Biochemist: The target is a DUF4251 domain-containing protein from Saprospiraceae, possibly just one domain of it. Its sequence is: MKYFNILILILTLLTACKFKSQNEKSDALNNGTKSLAGSKSGSTIFTGVFSFKANGELITAESDKVKSWTTTQFPIGIIIASNKNGLFVSMQIKNMTGAGSYKLDGDDKGTVHFTVNGHTYFTKGEKGENFLNFNVTNTKGDSTMILLSGTFDGVLEDKDGKKLQITEGVFSTDKM

The starting minibinder, 63 residues long, is: DSYSDEDADLLLYIINQFINRAIENPDPKDIKEILKRIKKDVPDPIRKYVKKFAKMLLEVFED

In silico complex, binder last:
């Protein structure tokens, strides 16, 4: 059973992240980018839209920092976005099979990270039930890559129980 | 036939670990090093998607 050893190795390597980084690379990055080059989402398409109101204040990702994919082979939707003002977002949706409404209110349907101004917010929390709704209005692509557009809203909670109210969320990585 | 439910769970687990690491330490060099160390041990059905995700994550942080 090779998978058992691989899972232990990955778990140990990734979870021991507090040690100083060993910055030896380039071959690994080459292989990763080479494998993706045939179906690039980042070179020919790709000014994205990602914005929302955080407790009523508009926050916008930089258009070249919005990335997404899903595939019919792996019914998983992934959206990441950032800007230079402390925004980082990751949304990971299990069983995203096309246009429709998806709700994340625990870890079994996906995982959400919204980092805003040094605070990271999640669907799980101690002070109340939290959720993120996605409304996927378009998926485009082929059997290995599908690009996404839609809307989102919800209520998330940081580690201290502070709430992030998300309204007027929009995302698109749609290409020409 | 390209992956099982276990493969999907492993893929999401690895992706989530990259995200958690990037939030704690937003350093592209750290992400590249982690990918270099694990890529050969990631099973083939999901290895290409782990590489794709790491590339996407780097594009978000490097600029």
């Amino acid at each position: 059973m090779k998978y058992f050893n691989i899972l232990i190795l990955i778990l140990t390597l990734l979870t021991a992240c507090k040690f100083k980084s060993q910055n030896e690379k380039s071959d690994a990055l080459n292989n990763g980018t080479k494998s993706l080059a045939g179906s690039k989402s980042g070179s020919t398409i790709f000014t994205g839209v990602f914005s929302f109101k955080a407790n009523g204040e508009l926050i916008t990702a930089e258009s070249d920092k919005v990335k997404s994919w899903t595939t019919t082979q792996f019914p998983i939707g992934i959206i990441i976005a950032s800007n230079k003002n402390g925004l980082f977002v990751s949304m990971q949706i299990k069983n995203m099979t096309g246009a429709g409404s998806y709700k994340l209110d625990g870890d079994d349907k996906g995982t959400v990270h919204f980092t805003v101004n040094g605070h990271t917010y999640f669907t799980k929390g101690e002070k109340g039930e939290n959720f993120l709704n996605f409304n996927v209005t378009n998926t485009k692509g082929d059997s290995t890559m599908i690009l996404l557009s839609g809307t989102f809203d919800g209520v998330l909670e940081d580690k201290d129980g502070k709430k992030l109210q998300i309204t007027e969320g929009v995302f698109s990585t749609d290409k020409m | 036939d390209s992956y099982s439910d276990e493969d999907a769970d492993l893929l999401l687990y690895i992706i989530n670990q990259f995200i958690n690491r990037a939030i704690e330490n937003p350093d592209p060099k750290d992400i590249k090093e982690i990918l270099k160390r694990i890529k050969k041990d990631v099973p083939d059905p999901i290895r290409k998607y782990v590489k794709k995700f790491a590339k996407m994550l780097l594009e978000v942080f490097e600029d």

What is the site like?

Structural biologist: It combines a hydrophobic N-terminal helix, a sheet face bearing target W69, I76, I78 and F88, and a loop carrying target Q73 and F74. All structures and outcomes here come from computation rather than measurement. Each trial alters the incumbent, the best design so far.

Biochemist: Does S2→L/A8→F/K52→Y/E59→Y in the binder impair binding?

Structural biologist: Yes, predicted binding is severely impaired, so the starting design stays. Originally, binder A8 grazes target I76, K52 rests on target W69, and E59 forms a salt bridge with target K67. The variant cannot be placed reliably, leaving the cause unclear.

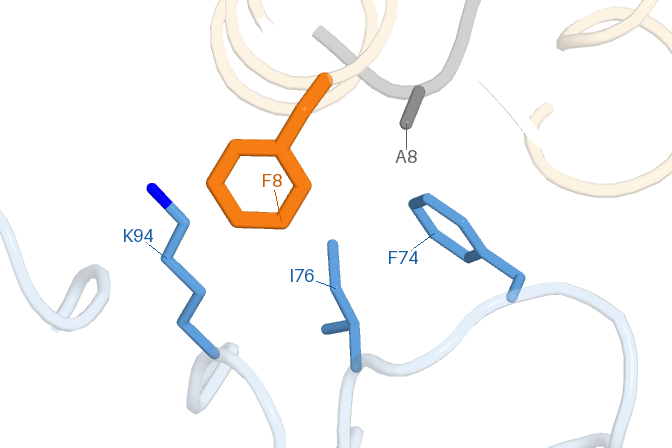
A8→F is shown near target F74, I76 and K94, with the old side chain gray, the new one orange and target residues blue. Dashes in these pictures mark polar contacts in a single prediction; only those that persist from model to model count as bonds in the text.

Biochemist: Would L11→Y/K40→D/M56→Q be worth keeping?

Structural biologist: Yes, predicted binding improves greatly, making this the incumbent. Binder Y11 extends beyond target F74 to I76 and I78. Q56 keeps methionine's packing against target K67 and W69 and adds a hydrogen bond to that lysine. Position 40 makes no lasting contact. Broader aromatic packing and the amide may both help, though the pose also shifts.

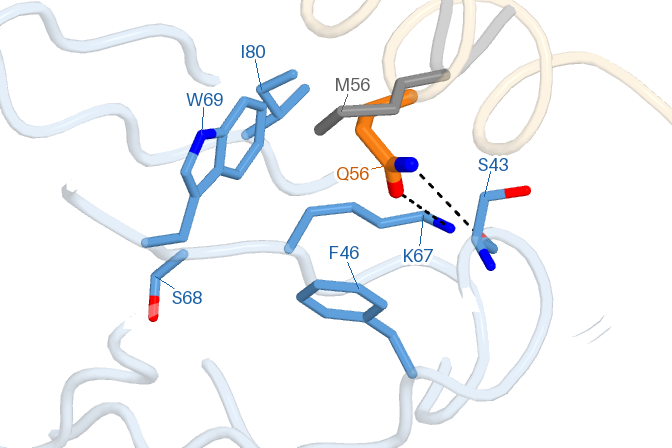
M56→Q is shown with target F46, K67, W69 and I80.

Biochemist: Is E33→D/K36→A likely to be harmful?

Structural biologist: No, it is predicted to be neutral, and the incumbent stays. Neither position on the binder's second helix steadily touches the target, before or after.

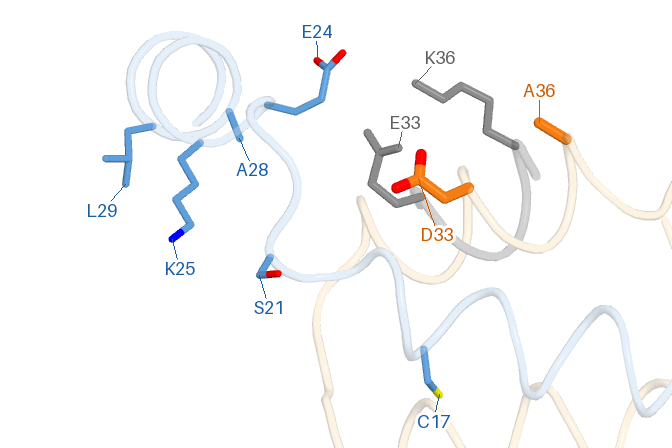
E33→D/K36→A is shown near target C17, A28 and L29.

Biochemist: What does Y3→A/D41→K do to affinity?

Structural biologist: It raises predicted affinity, giving a new incumbent. In the binder's opening loop, A3 gives up tyrosine's contact with target P75, still meets Q73 and F74, and gains a backbone-to-backbone hydrogen bond with Q73. A smaller side chain may let the backbones approach. However, the pose shifts, and position 41 reverses charge while staying against target L9, so the credit is uncertain.

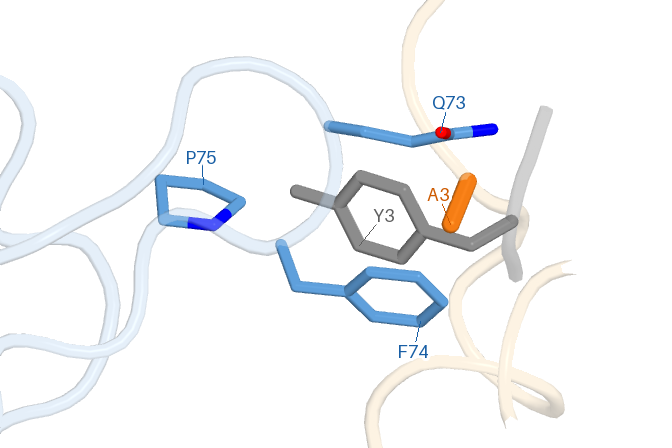
Y3→A is shown with target Q73, F74 and P75.

Biochemist: If R21→F/E33→Q/E59→Y were made, would binding suffer?

Structural biologist: Yes, modelled binding suffers badly, and the incumbent stays. Binder F21 lies against target K18 but cannot make arginine's hydrogen bond to the target L14 backbone. Y59 keeps the backbone bond to target K65 but loses the K67 salt bridge. Position 33 still touches target C17. Either lost polar interaction could matter.

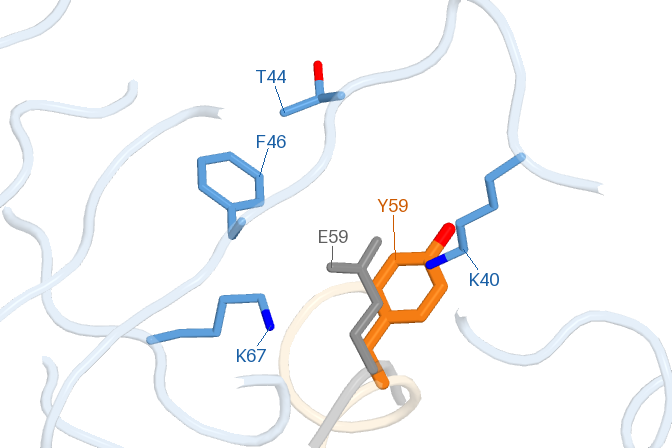
E59→Y is shown near target T44, F46 and K67.

Biochemist: After A8→I/Y13→D/I19→V/E24→K, does binding go down?

Structural biologist: Yes, predicted binding goes down, so these are dropped. In a shifted pose, binder I8 packs against target F74, I76 and K94, and V19 reaches target H113 as well as S90. D13 exchanges tyrosine's contacts with target L7 and I10 for I6, while K24 loses a faint contact with target K18. A carboxylate beside that hydrophobic helix may be costly.

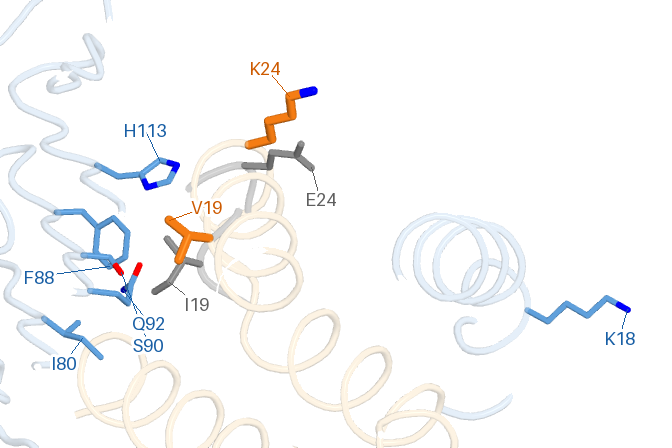
I19→V/E24→K is shown with target K18, S90 and H113.

Biochemist: Does S2→I/L12→Y/Y13→K/F61→V impair binding?

Structural biologist: No, it improves predicted binding and becomes the incumbent. Binder Y12 retains leucine's contacts with target I76, Q92 and K94, reaches G110, and hydrogen-bonds to T111, including its backbone. A ring tipped with a hydroxyl plausibly suits this partly polar patch, though its effect is not isolated. K13 keeps target L7 but loses I10, V61 only brushes target F88, and position 2 stays peripheral.

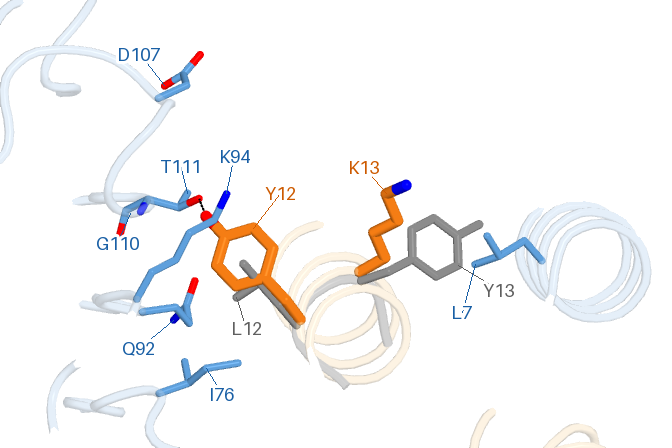
L12→Y/Y13→K is shown with target L7, I76, Q92, K94 and T111.

Biochemist: Would Q17→M/I46→V be worth adopting?

Structural biologist: Not especially; computed binding barely changes, and the incumbent stays. Binder M17 spreads from target L14 onto I10 and L13, while the shorter V46 keeps target F74 but loses target Y3. These effects may cancel, or both may be small.

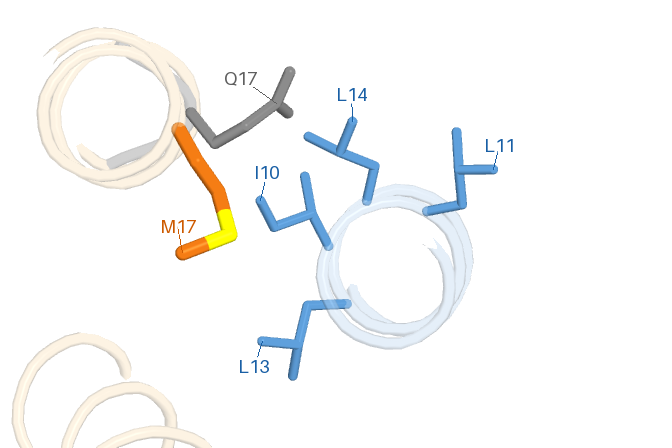
Q17→M is shown with target I10, L13 and L14.

Biochemist: Is Q56→I/L57→F likely to harm binding?

Structural biologist: Yes, it is predicted to be harmful and is set aside. Binder I56 preserves the packing but cannot hydrogen-bond to target K67, and binder E59 loses its salt bridge there too. F57 keeps target F88 but loses I80. Either the missing partners for the lysine or a poorer fit at 57 could explain it.

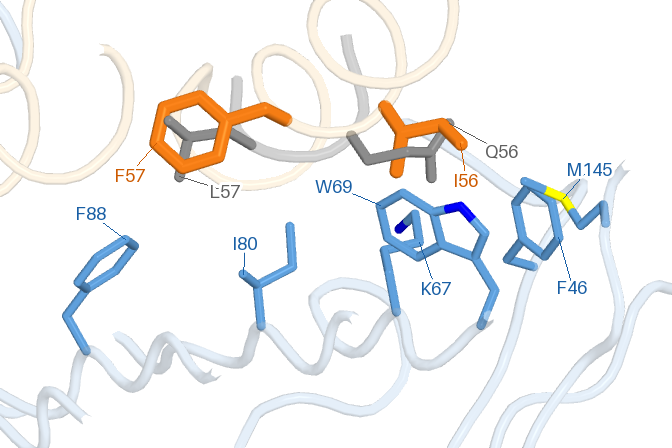
Q56→I/L57→F is shown with target K67, W69, I80 and F88.

Biochemist: How does D27→N/K36→Y/K41→R/L57→I affect affinity?

Structural biologist: It reduces expected affinity, so the incumbent stays. Binder I57 keeps target I80 but loses F88, suggesting that leucine's shape matters for spanning both. However, position 36 also moves from target L29 to A28 and N31. R41 still meets target L9, and position 27 remains out of contact.

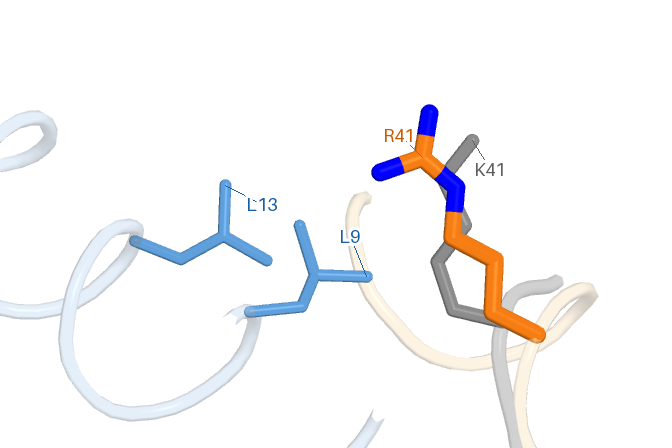
K41→R is shown with target L9 and L13.

Biochemist: Would binding suffer with D1→N/Q56→S?

Structural biologist: No, it is predicted to hold steady, leaving the incumbent in place. Binder S56 hydrogen-bonds to target W69 instead of K67 and packs against both, though it loses M145. Another polar side chain thus seems acceptable here. Position 1 skims target Q73 either way.

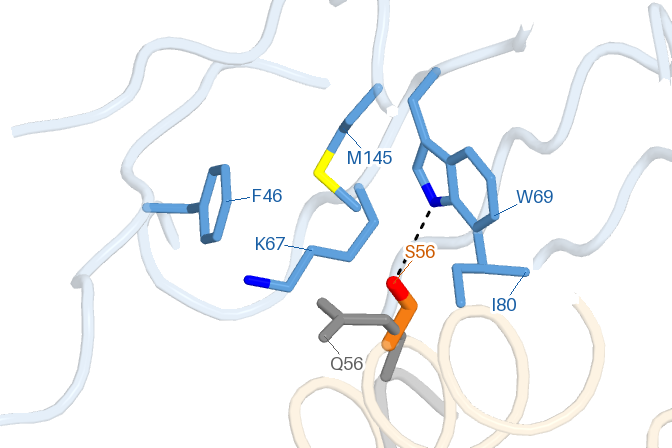
Q56→S is shown with target K67, W69 and M145.

Biochemist: Does binding fall after D1→N/Y49→F?

Structural biologist: No, modelled binding stays level, and the incumbent remains. Binder F49 keeps the packing against target T71, Q73 and F74 without tyrosine's hydrogen bond to Q73, so the hydroxyl appears dispensable. Binder N1 is again marginal.

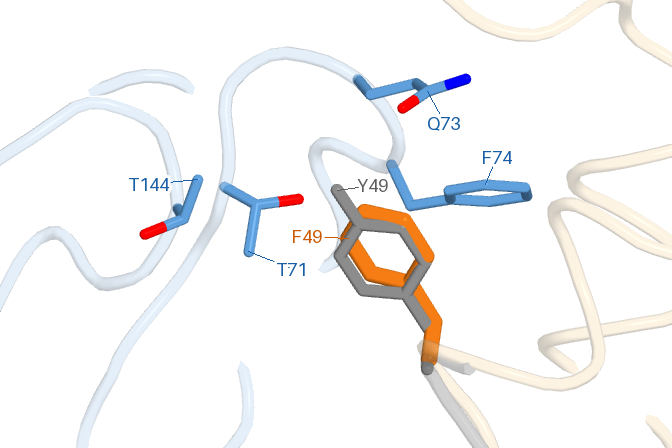
Y49→F is shown with target T71, Q73 and F74.

Biochemist: Does L10→F/A22→I/R37→Q impair binding?

Structural biologist: No, predicted binding is left intact, without displacing the incumbent. Binder F10 extends from target Y3 onto I6 and L7, I22 stays against target F88, and position 37 switches from target C17 to L13. The wider hydrophobic contact brings no evident net benefit.

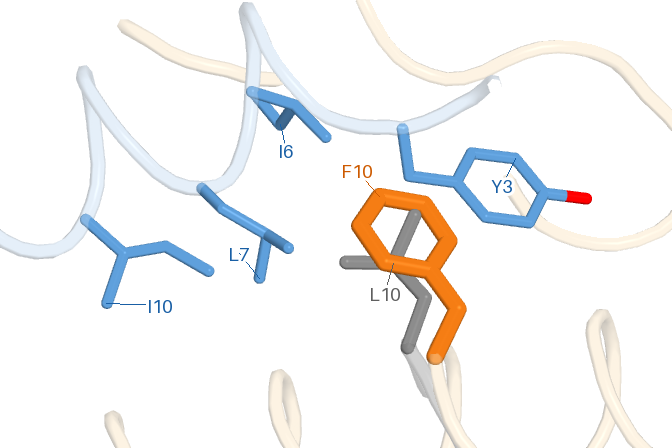
L10→F is shown with target Y3, I6 and L7.

Biochemist: If R21→Q/D30→E were adopted, would it be worth keeping?

Structural biologist: Not especially; predicted binding hardly moves, so the incumbent stays. Binder Q21 loses arginine's hydrogen bond to the target L14 backbone and its packing against K18, while E30 loses a slight contact with target C17. Arginine's bond seems expendable, which shifts suspicion toward E59→Y in the earlier trial containing R21→F.

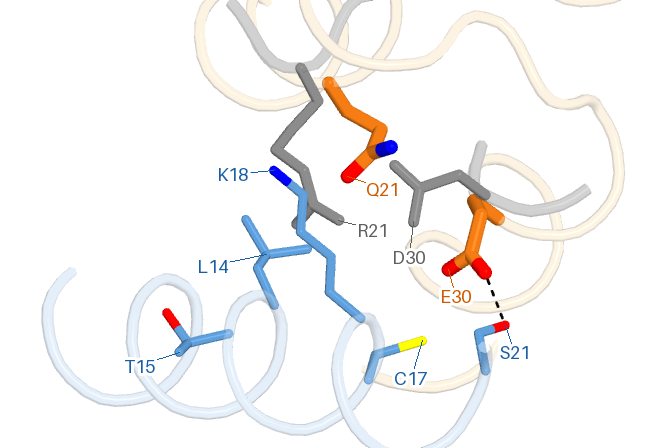
R21→Q/D30→E is shown with target L14, C17 and K18.

Biochemist: Is R21→Y/P43→S/F53→H/L57→A likely to be harmful?

Structural biologist: Yes, it is predicted to be very harmful and is discarded. In the incumbent, R21 meets target L14 and K18, P43 touches target I6, F53 lies against target W69 and I78, and L57 spans target I80 and F88. Removing hydrophobic bulk at 53 and 57 could undermine the interface, but the variant has no dependable pose to check.

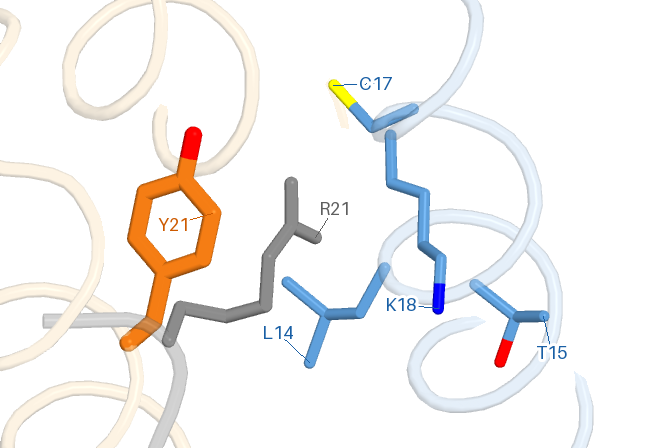
R21→Y is overlaid on the incumbent's pose near target L14, C17 and K18.

Biochemist: What does I19→V/I46→V do to affinity?

Structural biologist: It leaves computed affinity about the same, and the incumbent stays. Binder V19 still touches target S90, while V46 again keeps target F74 and loses target Y3. Both positions seem to tolerate trimming, so I19→V probably does not explain the earlier decline involving it.

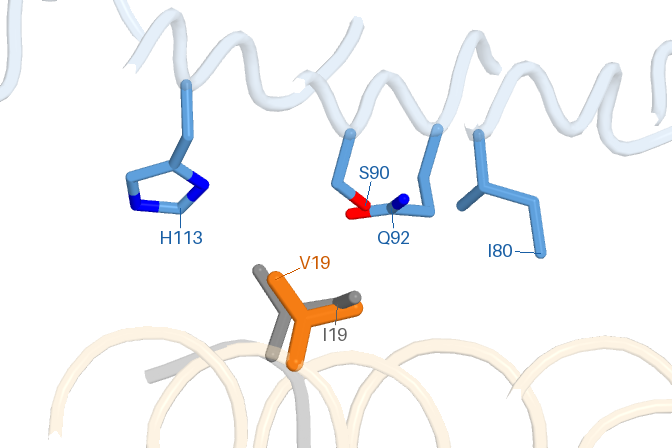
I19→V is shown with target S90, Q92 and H113.

Biochemist: Which design is best overall?

Structural biologist: The one carrying S2→I/Y3→A/L11→Y/L12→Y/Y13→K/K40→D/D41→K/M56→Q/F61→V. It is predicted to bind far better than the start, with a confidently modelled interface. Its sequence is: DIASDEDADLYYKIINQFINRAIENPDPKDIKEILKRIKDKVPDPIRKYVKKFAKQLLEVVED

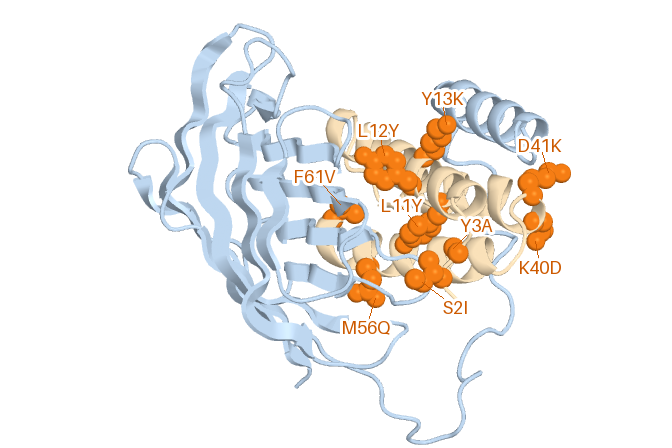
The whole final complex is shown with the target pale blue, the binder pale orange and side chains that differ from the start as orange spheres.

Biochemist: What does this target want from a binder?

Structural biologist: The predictions favor hydrophobic packing edged with hydrogen bonds, although the replacements come in groups, so individual preferences are inferences. On the binder's first helix, they favor tyrosine at 11 against target F74 and I76, and at 12 reaching target T111. A small residue at binder position 3 suits backbone pairing with target Q73. Binder I14, I34 and I38 cover the target's helix, though they are never varied.

On the binder's third helix, they favor an aromatic ring at 49, phenylalanine at 53 and leucine at 57, with a hydrogen-bonding side chain at 56 and glutamate at 59 beside target K67. Valine appears sufficient at binder positions 19 and 46. The choices to avoid, each seen only in poorer combinations, include tyrosine at 59, aspartate at 13, isoleucine at 56, histidine at 53, and phenylalanine, isoleucine or alanine at 57.